# Reshaping a minibinder against an Aphanothece ester cyclase

The target is an ester cyclase from Aphanothece.

Target sequence: MPYPCPSGLTSTNAASKKAREVYHDLMVKAWVDGDLSVLDEYIVADTYDYSPLHPPEMGTKGFAGIIKAFRGALSDVKLEHSDVAEGDIVTHFWKLTGVHDKGPLFGSKPDGKTVTLSGISAVRVKDGKVVGRWSQLDIYGLLVQLGTIPKVL

Starting binder sequence: MSELRRMVESVLKSQKAGIGPAIRLYATLYYAEYFSEDDPEAQKVIKKARKEFRKFIRKYAKARKKGDFDRMDELEDEFIEKIRKLLDEYDKKQ

All structures and binding outcomes here come from computation, and none has been measured.

## 1. Mutant R24H

Q: Is R24H, in the binder's second helix, predicted to harm or help the complex?

A: Neither; it is roughly neutral. R24 rests against the target's loop residue P52, and the histidine keeps that contact while adding I139. Elsewhere, binder R6 loses its salt bridge to target E57, and binder I57 leaves target V152. Gains and losses may cancel. The starting design remains the current lead.

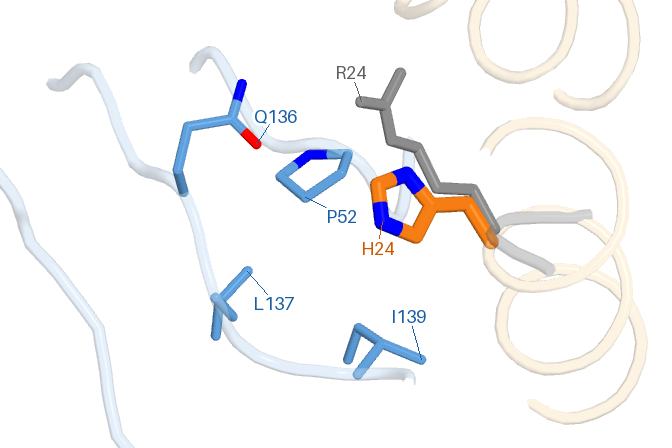
R24H is shown near target P52, Q136, L137 and I139, with the old side chain gray, the new one orange and target residues blue. Here and below, any dashes link polar atoms that lie close in one sampled model; the description keeps to bonds found in a majority of the models.

## 2. Mutant R24L, Y30I, I57M

Q: What is the predicted verdict on R24L and Y30I in the second helix, together with I57M in the third?

A: Unfavorable: weaker binding. In the current lead, R24 meets target P52, Y30 lies on target F106 and G107, and I57 touches target P150 and V152. The mutant cannot be placed reliably on the target, so its contacts offer no explanation and no single substitution can be blamed. All three are dropped.

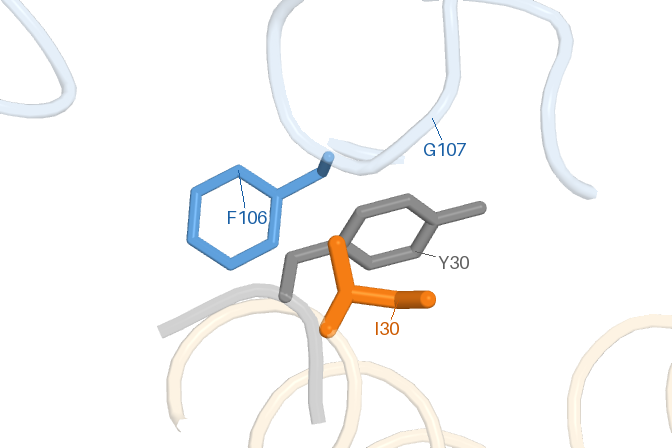
Y30I is shown with target F106 and G107.

## 3. Mutant S10H

Q: Would the binder be expected to bind better or worse after S10H, in its first helix?

A: Better. Serine only grazes target P55 and P56. Histidine reaches target Y50, H54 and P55 and hydrogen bonds to the backbone of S51 and H54. Binder Y60 also gains contact with target V152. A ring that can both pack and hydrogen bond seems well suited to a loop with accessible backbone. This mutant becomes the current lead.

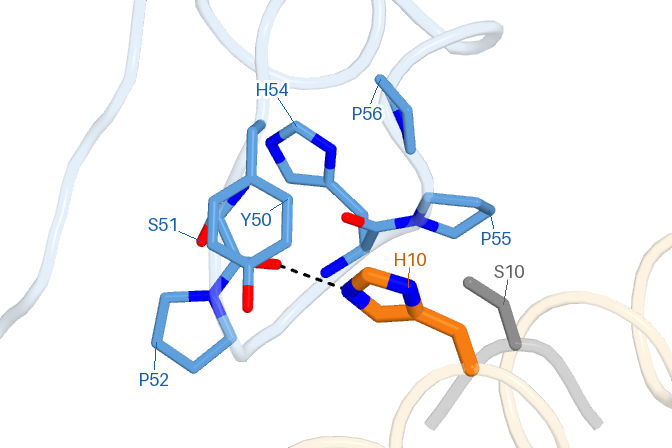
S10H is shown beside target Y50, S51, P52, H54, P55 and P56.

## 4. Mutant A27V, Y30D

Q: Would A27V and Y30D, both in the second helix, change predicted binding relative to the current lead?

A: No, essentially not. A27 touches target F106, whereas valine also reaches L53, I139 and L143. Aspartate gives up the tyrosine's contact with target G107 but stays on F106 and hydrogen bonds to its backbone, as binder Y26 now does too. Meanwhile, binder H10 loses target Y50 and its bond to S51. One substitution may be offsetting the other, and neither is kept.

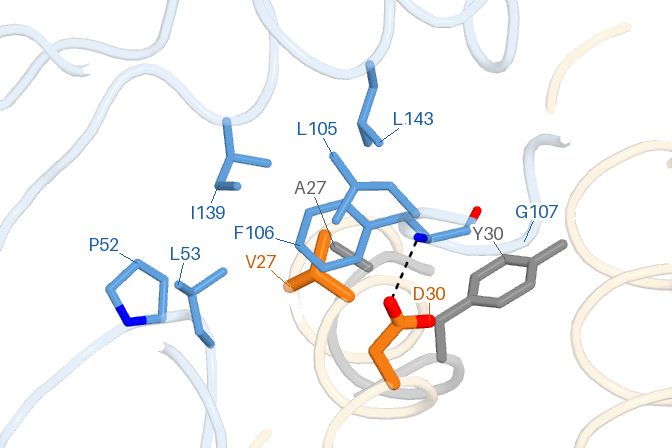
A27V and Y30D are shown among target P52, L53, L105, F106, G107, I139 and L143.

## 5. Mutant A27K

Q: Is A27K likely to improve, impair or maintain binding?

A: It is predicted to impair binding greatly. The alanine sits against target F106, and with lysine no dependable bound arrangement emerges. The surrounding target side chains are largely hydrophobic, so burying a long, charged residue here is probably costly. The current lead keeps A27.

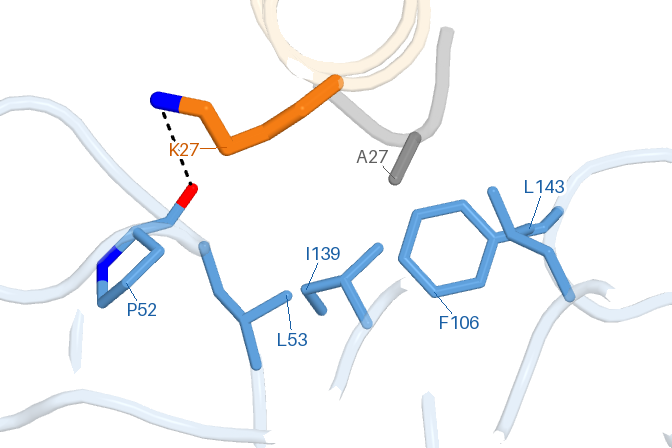
A27K is shown with target P52, L53, F106, I139 and L143.

## 6. Mutant H10L

Q: Does the model find H10L harmful or helpful to the complex?

A: Harmful. H10 lies against target Y50, H54 and P55 and bonds to the loop's backbone, while the leucine mutant has no trustworthy placement. Leucine offers bulk, but its side chain cannot hydrogen bond, and serine can bond but has little reach. This site likely needs both qualities, and H10 stays.

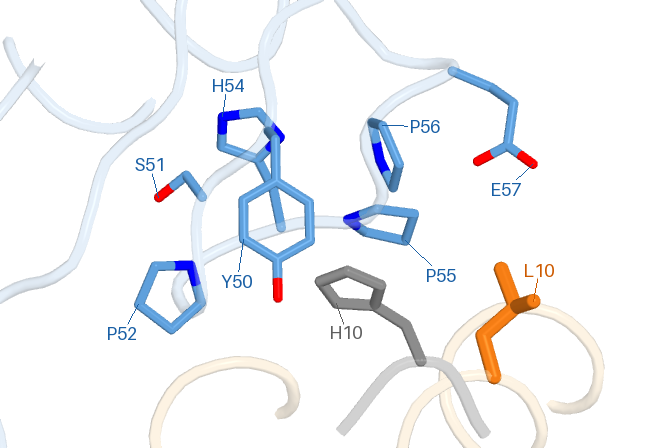
H10L is shown beside target Y50, S51, P52, H54, P55, P56 and E57.

## 7. Mutant M7L, R24S, T28V

Q: What is the computed verdict on M7L in the first helix, with R24S and T28V in the second?

A: Unfavorable: weaker binding. In the current lead, M7 nestles against target P55 and M58, while R24 and T28 only brush the region around target P52 and L53. The mutant's position on the target is too uncertain to read new contacts from. Losing methionine's flexible reach could matter, but that change is not tested alone. None is carried forward.

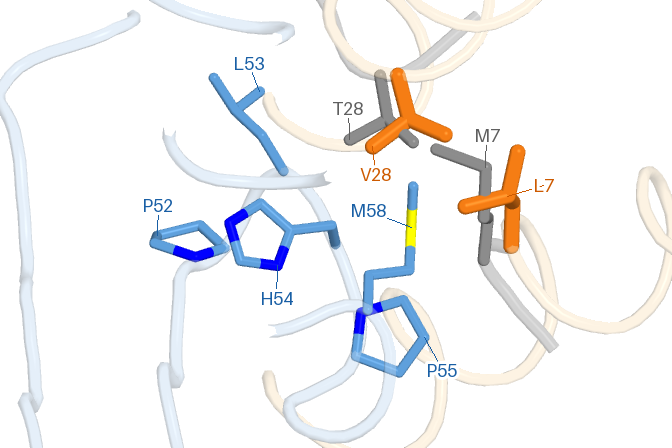
M7L and T28V are shown with target P52, L53, H54, P55 and M58.

## 8. Mutant A27N

Q: Should we expect better or worse binding after A27N?

A: Much worse, according to the prediction. Alanine's contact with target F106 gives way to a complex that cannot be modelled with confidence. Asparagine is uncharged and shorter than lysine, which suggests that polarity itself is unwelcome here: a buried amide needs partners that hydrophobic side chains cannot supply. The current lead is unchanged.

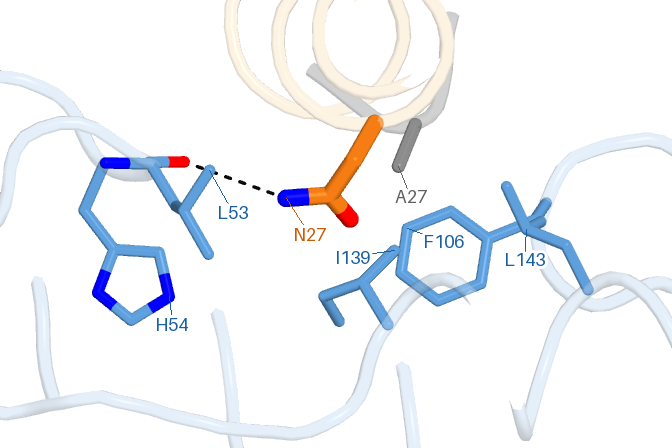
A27N is shown among target L53, H54, F106, I139 and L143.

## 9. Mutant G20L

Q: Would G20L, in the second helix, make any difference to modelled binding?

A: Yes, it makes it stronger. Glycine has no consistent contact with the target, and leucine only skims L153 at the end of the target chain. So light a touch hardly explains the gain. Leucine favors helices more than glycine does, so it may steady this part of the binder. The mutant becomes the current lead.

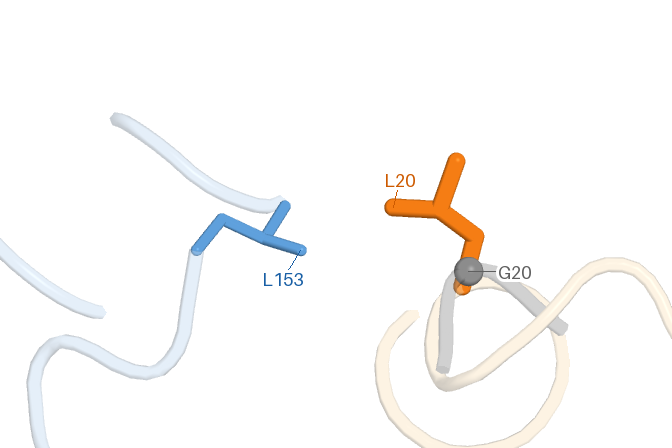
G20L is shown near target L153.

## 10. Mutant H10S, A27M, F35M

Q: What is your estimate for H10S combined with A27M and F35M in the second helix: improved, impaired or maintained binding?

A: The prediction is heavily impaired binding. Serine gives up the histidine's whole hold on the target loop. M27 extends from target F106 to L53, I139 and L143, but M35 keeps only target K61, where phenylalanine also met M58. Binder E3 loses a salt bridge to target K61 as well. Undoing the earlier gain at position 10 plausibly contributes, though the methionines may share the cost. The set is discarded.

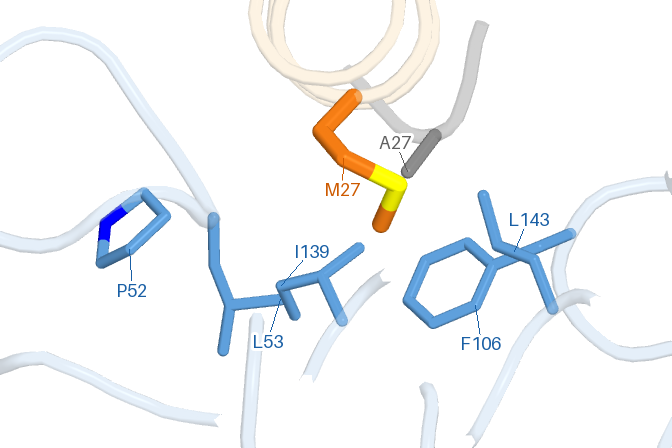
A27M is shown with target P52, L53, F106, I139 and L143.

## 11. Mutant R64H

Q: Is R64H, in the third helix, expected to be harmful or helpful?

A: Very harmful. R64 lies along target V152 and L153 and hydrogen bonds to the backbone of V152. Histidine merely touches V152. Binder I57 also loses that residue, and binder Y26 shifts from target I149 to T148. Arginine's length and hydrogen bond donors probably help pin down the target's tail, so R64 stays.

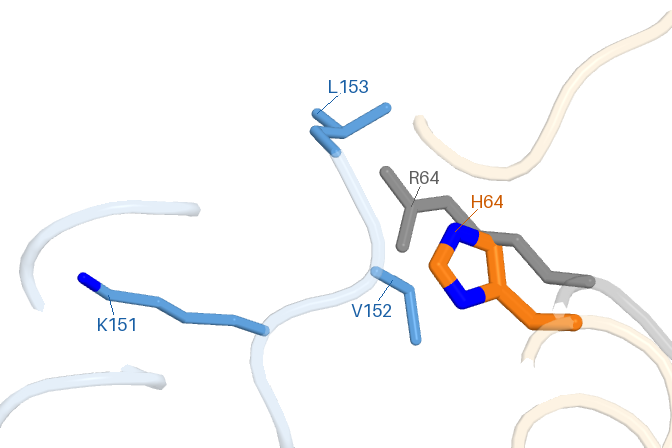
R64H is shown beside target K151, V152 and L153.

## 12. Mutant Y31L, F35Y

Q: What verdict does the model give on Y31L and F35Y, a turn apart in the second helix?

A: Favorable: stronger binding. Y31 contacts target L53, H54, G65 and I66 and hydrogen bonds to the backbone of G62. Leucine instead sits among L53, I66 and F106. Y35 keeps the phenylalanine's contacts with target M58 and K61, adds G62 and G65, and takes over the bond to G62. Binder V11 and R24 also settle against target L53, and binder L20 against L153.

The pair appears to divide the work, with leucine in a hydrophobic spot and tyrosine against a helix whose glycines leave the backbone accessible. Both enter the current lead, with the credit shared.

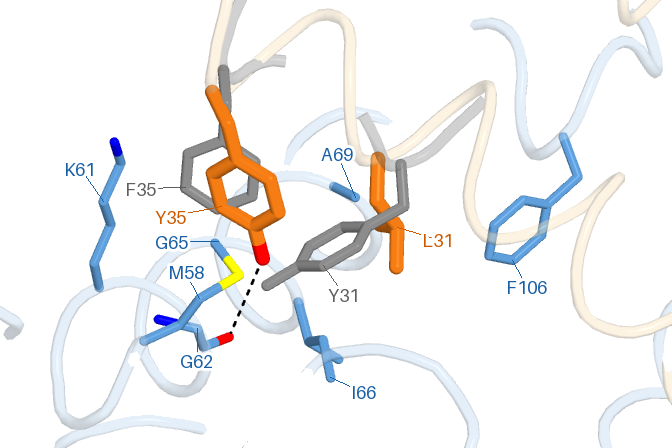
Y31L and F35Y are shown with target M58, K61, G62, G65, I66, A69 and F106.

## 13. Mutant I23E, R24N, Y35I

Q: Would predicted binding be better or worse after I23E, R24N and Y35I, all in the second helix?

A: Far worse. Position 23 keeps target Y140 but loses I149, and position 24 keeps P52 but loses L53. Isoleucine at 35 scarcely reaches target M58 and K61, and the bond to G62 disappears. Binder V19's position, still I19 here, and L20 both lose target L153. A charge on a hydrophobic surface and the missing tyrosine are both plausible causes, but they cannot be separated. The current lead stands.

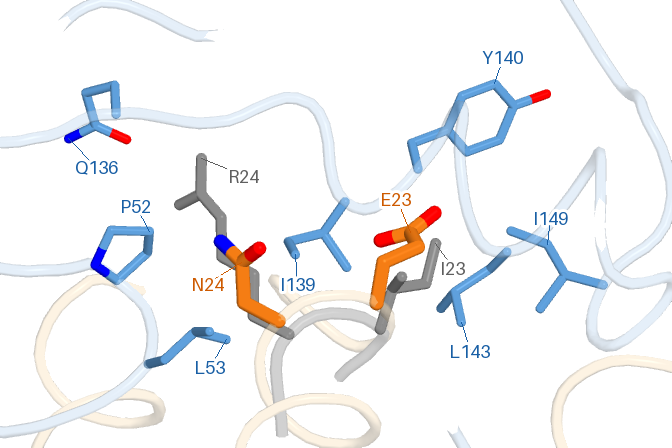
I23E and R24N are shown with target P52, L53, Q136, I139, Y140, L143 and I149.

## 14. Mutant Y30D

Q: Would Y30D alone be predicted to bind any differently from the current lead?

A: Yes, much more weakly. As before, aspartate touches target F106 and bonds to its backbone but gives up G107. Binder R24 gains a hydrogen bond to target Q136, while binder M7, V11 and L20 lose target P55, L53 and L153, respectively. The new bonds apparently do not replace a broad aromatic face. A27V may have masked this cost in mutant 4, although the rest of the binder also differed then. Y30 is retained.

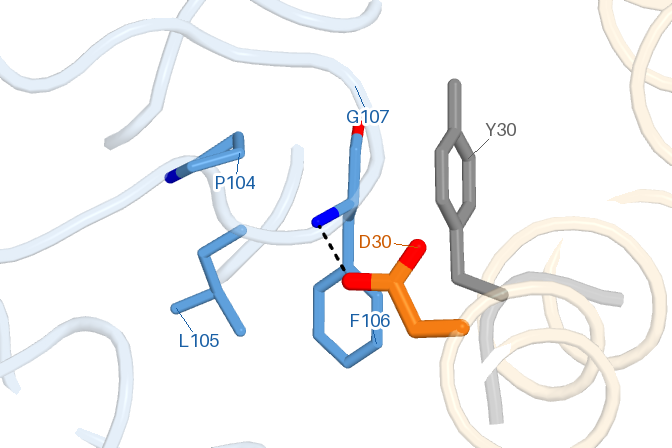
Y30D is shown beside target P104, L105, F106 and G107.

## 15. Mutant I19V, R24H, A27V

Q: Are I19V, R24H and A27V, all in the second helix, likely to improve, impair or maintain binding?

A: They likely improve it, by the model's estimate. V19 keeps target L153 but releases V152. H24 adds target I139 to the arginine's P52 and L53. V27 contacts target L53, F106 and L143, where alanine met F106 and I139. Binder Y26 gains target T148 and F106, including a bond to the F106 backbone. Closer hydrophobic packing may explain the gain, but no substitution earns sole credit, and R24H alone was neutral in the starting design. All three are kept.

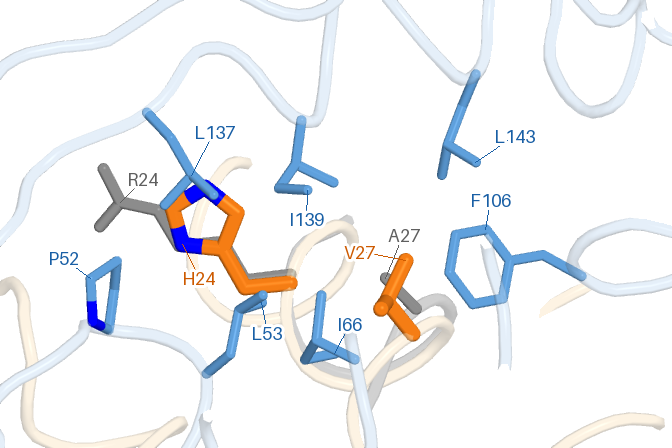
A27V and R24H are shown among target P52, L53, I66, F106, L137, I139 and L143.

## What the predictions favor

Mutant 15 is the best design overall. It carries S10H, I19V, G20L, R24H, A27V, Y31L and F35Y, and is predicted to bind far better than the start, with a confidently modelled interface.

Final binder sequence: MSELRRMVEHVLKSQKAGVLPAIHLYVTLYLAEYYSEDDPEAQKVIKKARKEFRKFIRKYAKARKKGDFDRMDELEDEFIEKIRKLLDEYDKKQ

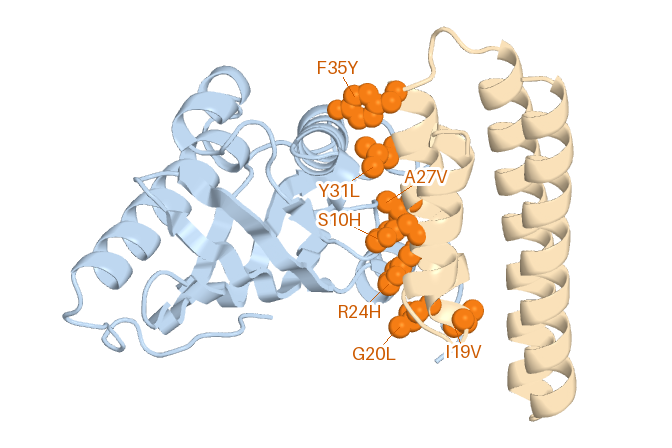
The whole final complex is shown with the target pale blue, the binder pale orange and side chains that differ from the start as orange spheres.

The predictions favor a hydrophobic center on the binder's second helix. A small nonpolar residue at 27 faces target L53, F106 and L143, flanked by I23 on target Y140 and I149 and by H24 on target P52, L53 and I139. Leucine at 20 helps, perhaps by steadying the helix.

Around that center, they favor side chains that both pack and bond to target backbone. These are H10 at the S51–P55 loop, Y26 and Y30 at F106 and G107, and R64 at the tail's V152 and L153. Y35, paired with L31, does the same against the target helix, bonding to K61 in the final model.

They argue against lysine or asparagine at 27, serine or leucine at 10, histidine at 64, and aspartate on its own at 30. A charge at 23 and the loss of the ring at 35 also look risky, though both are seen only alongside other substitutions.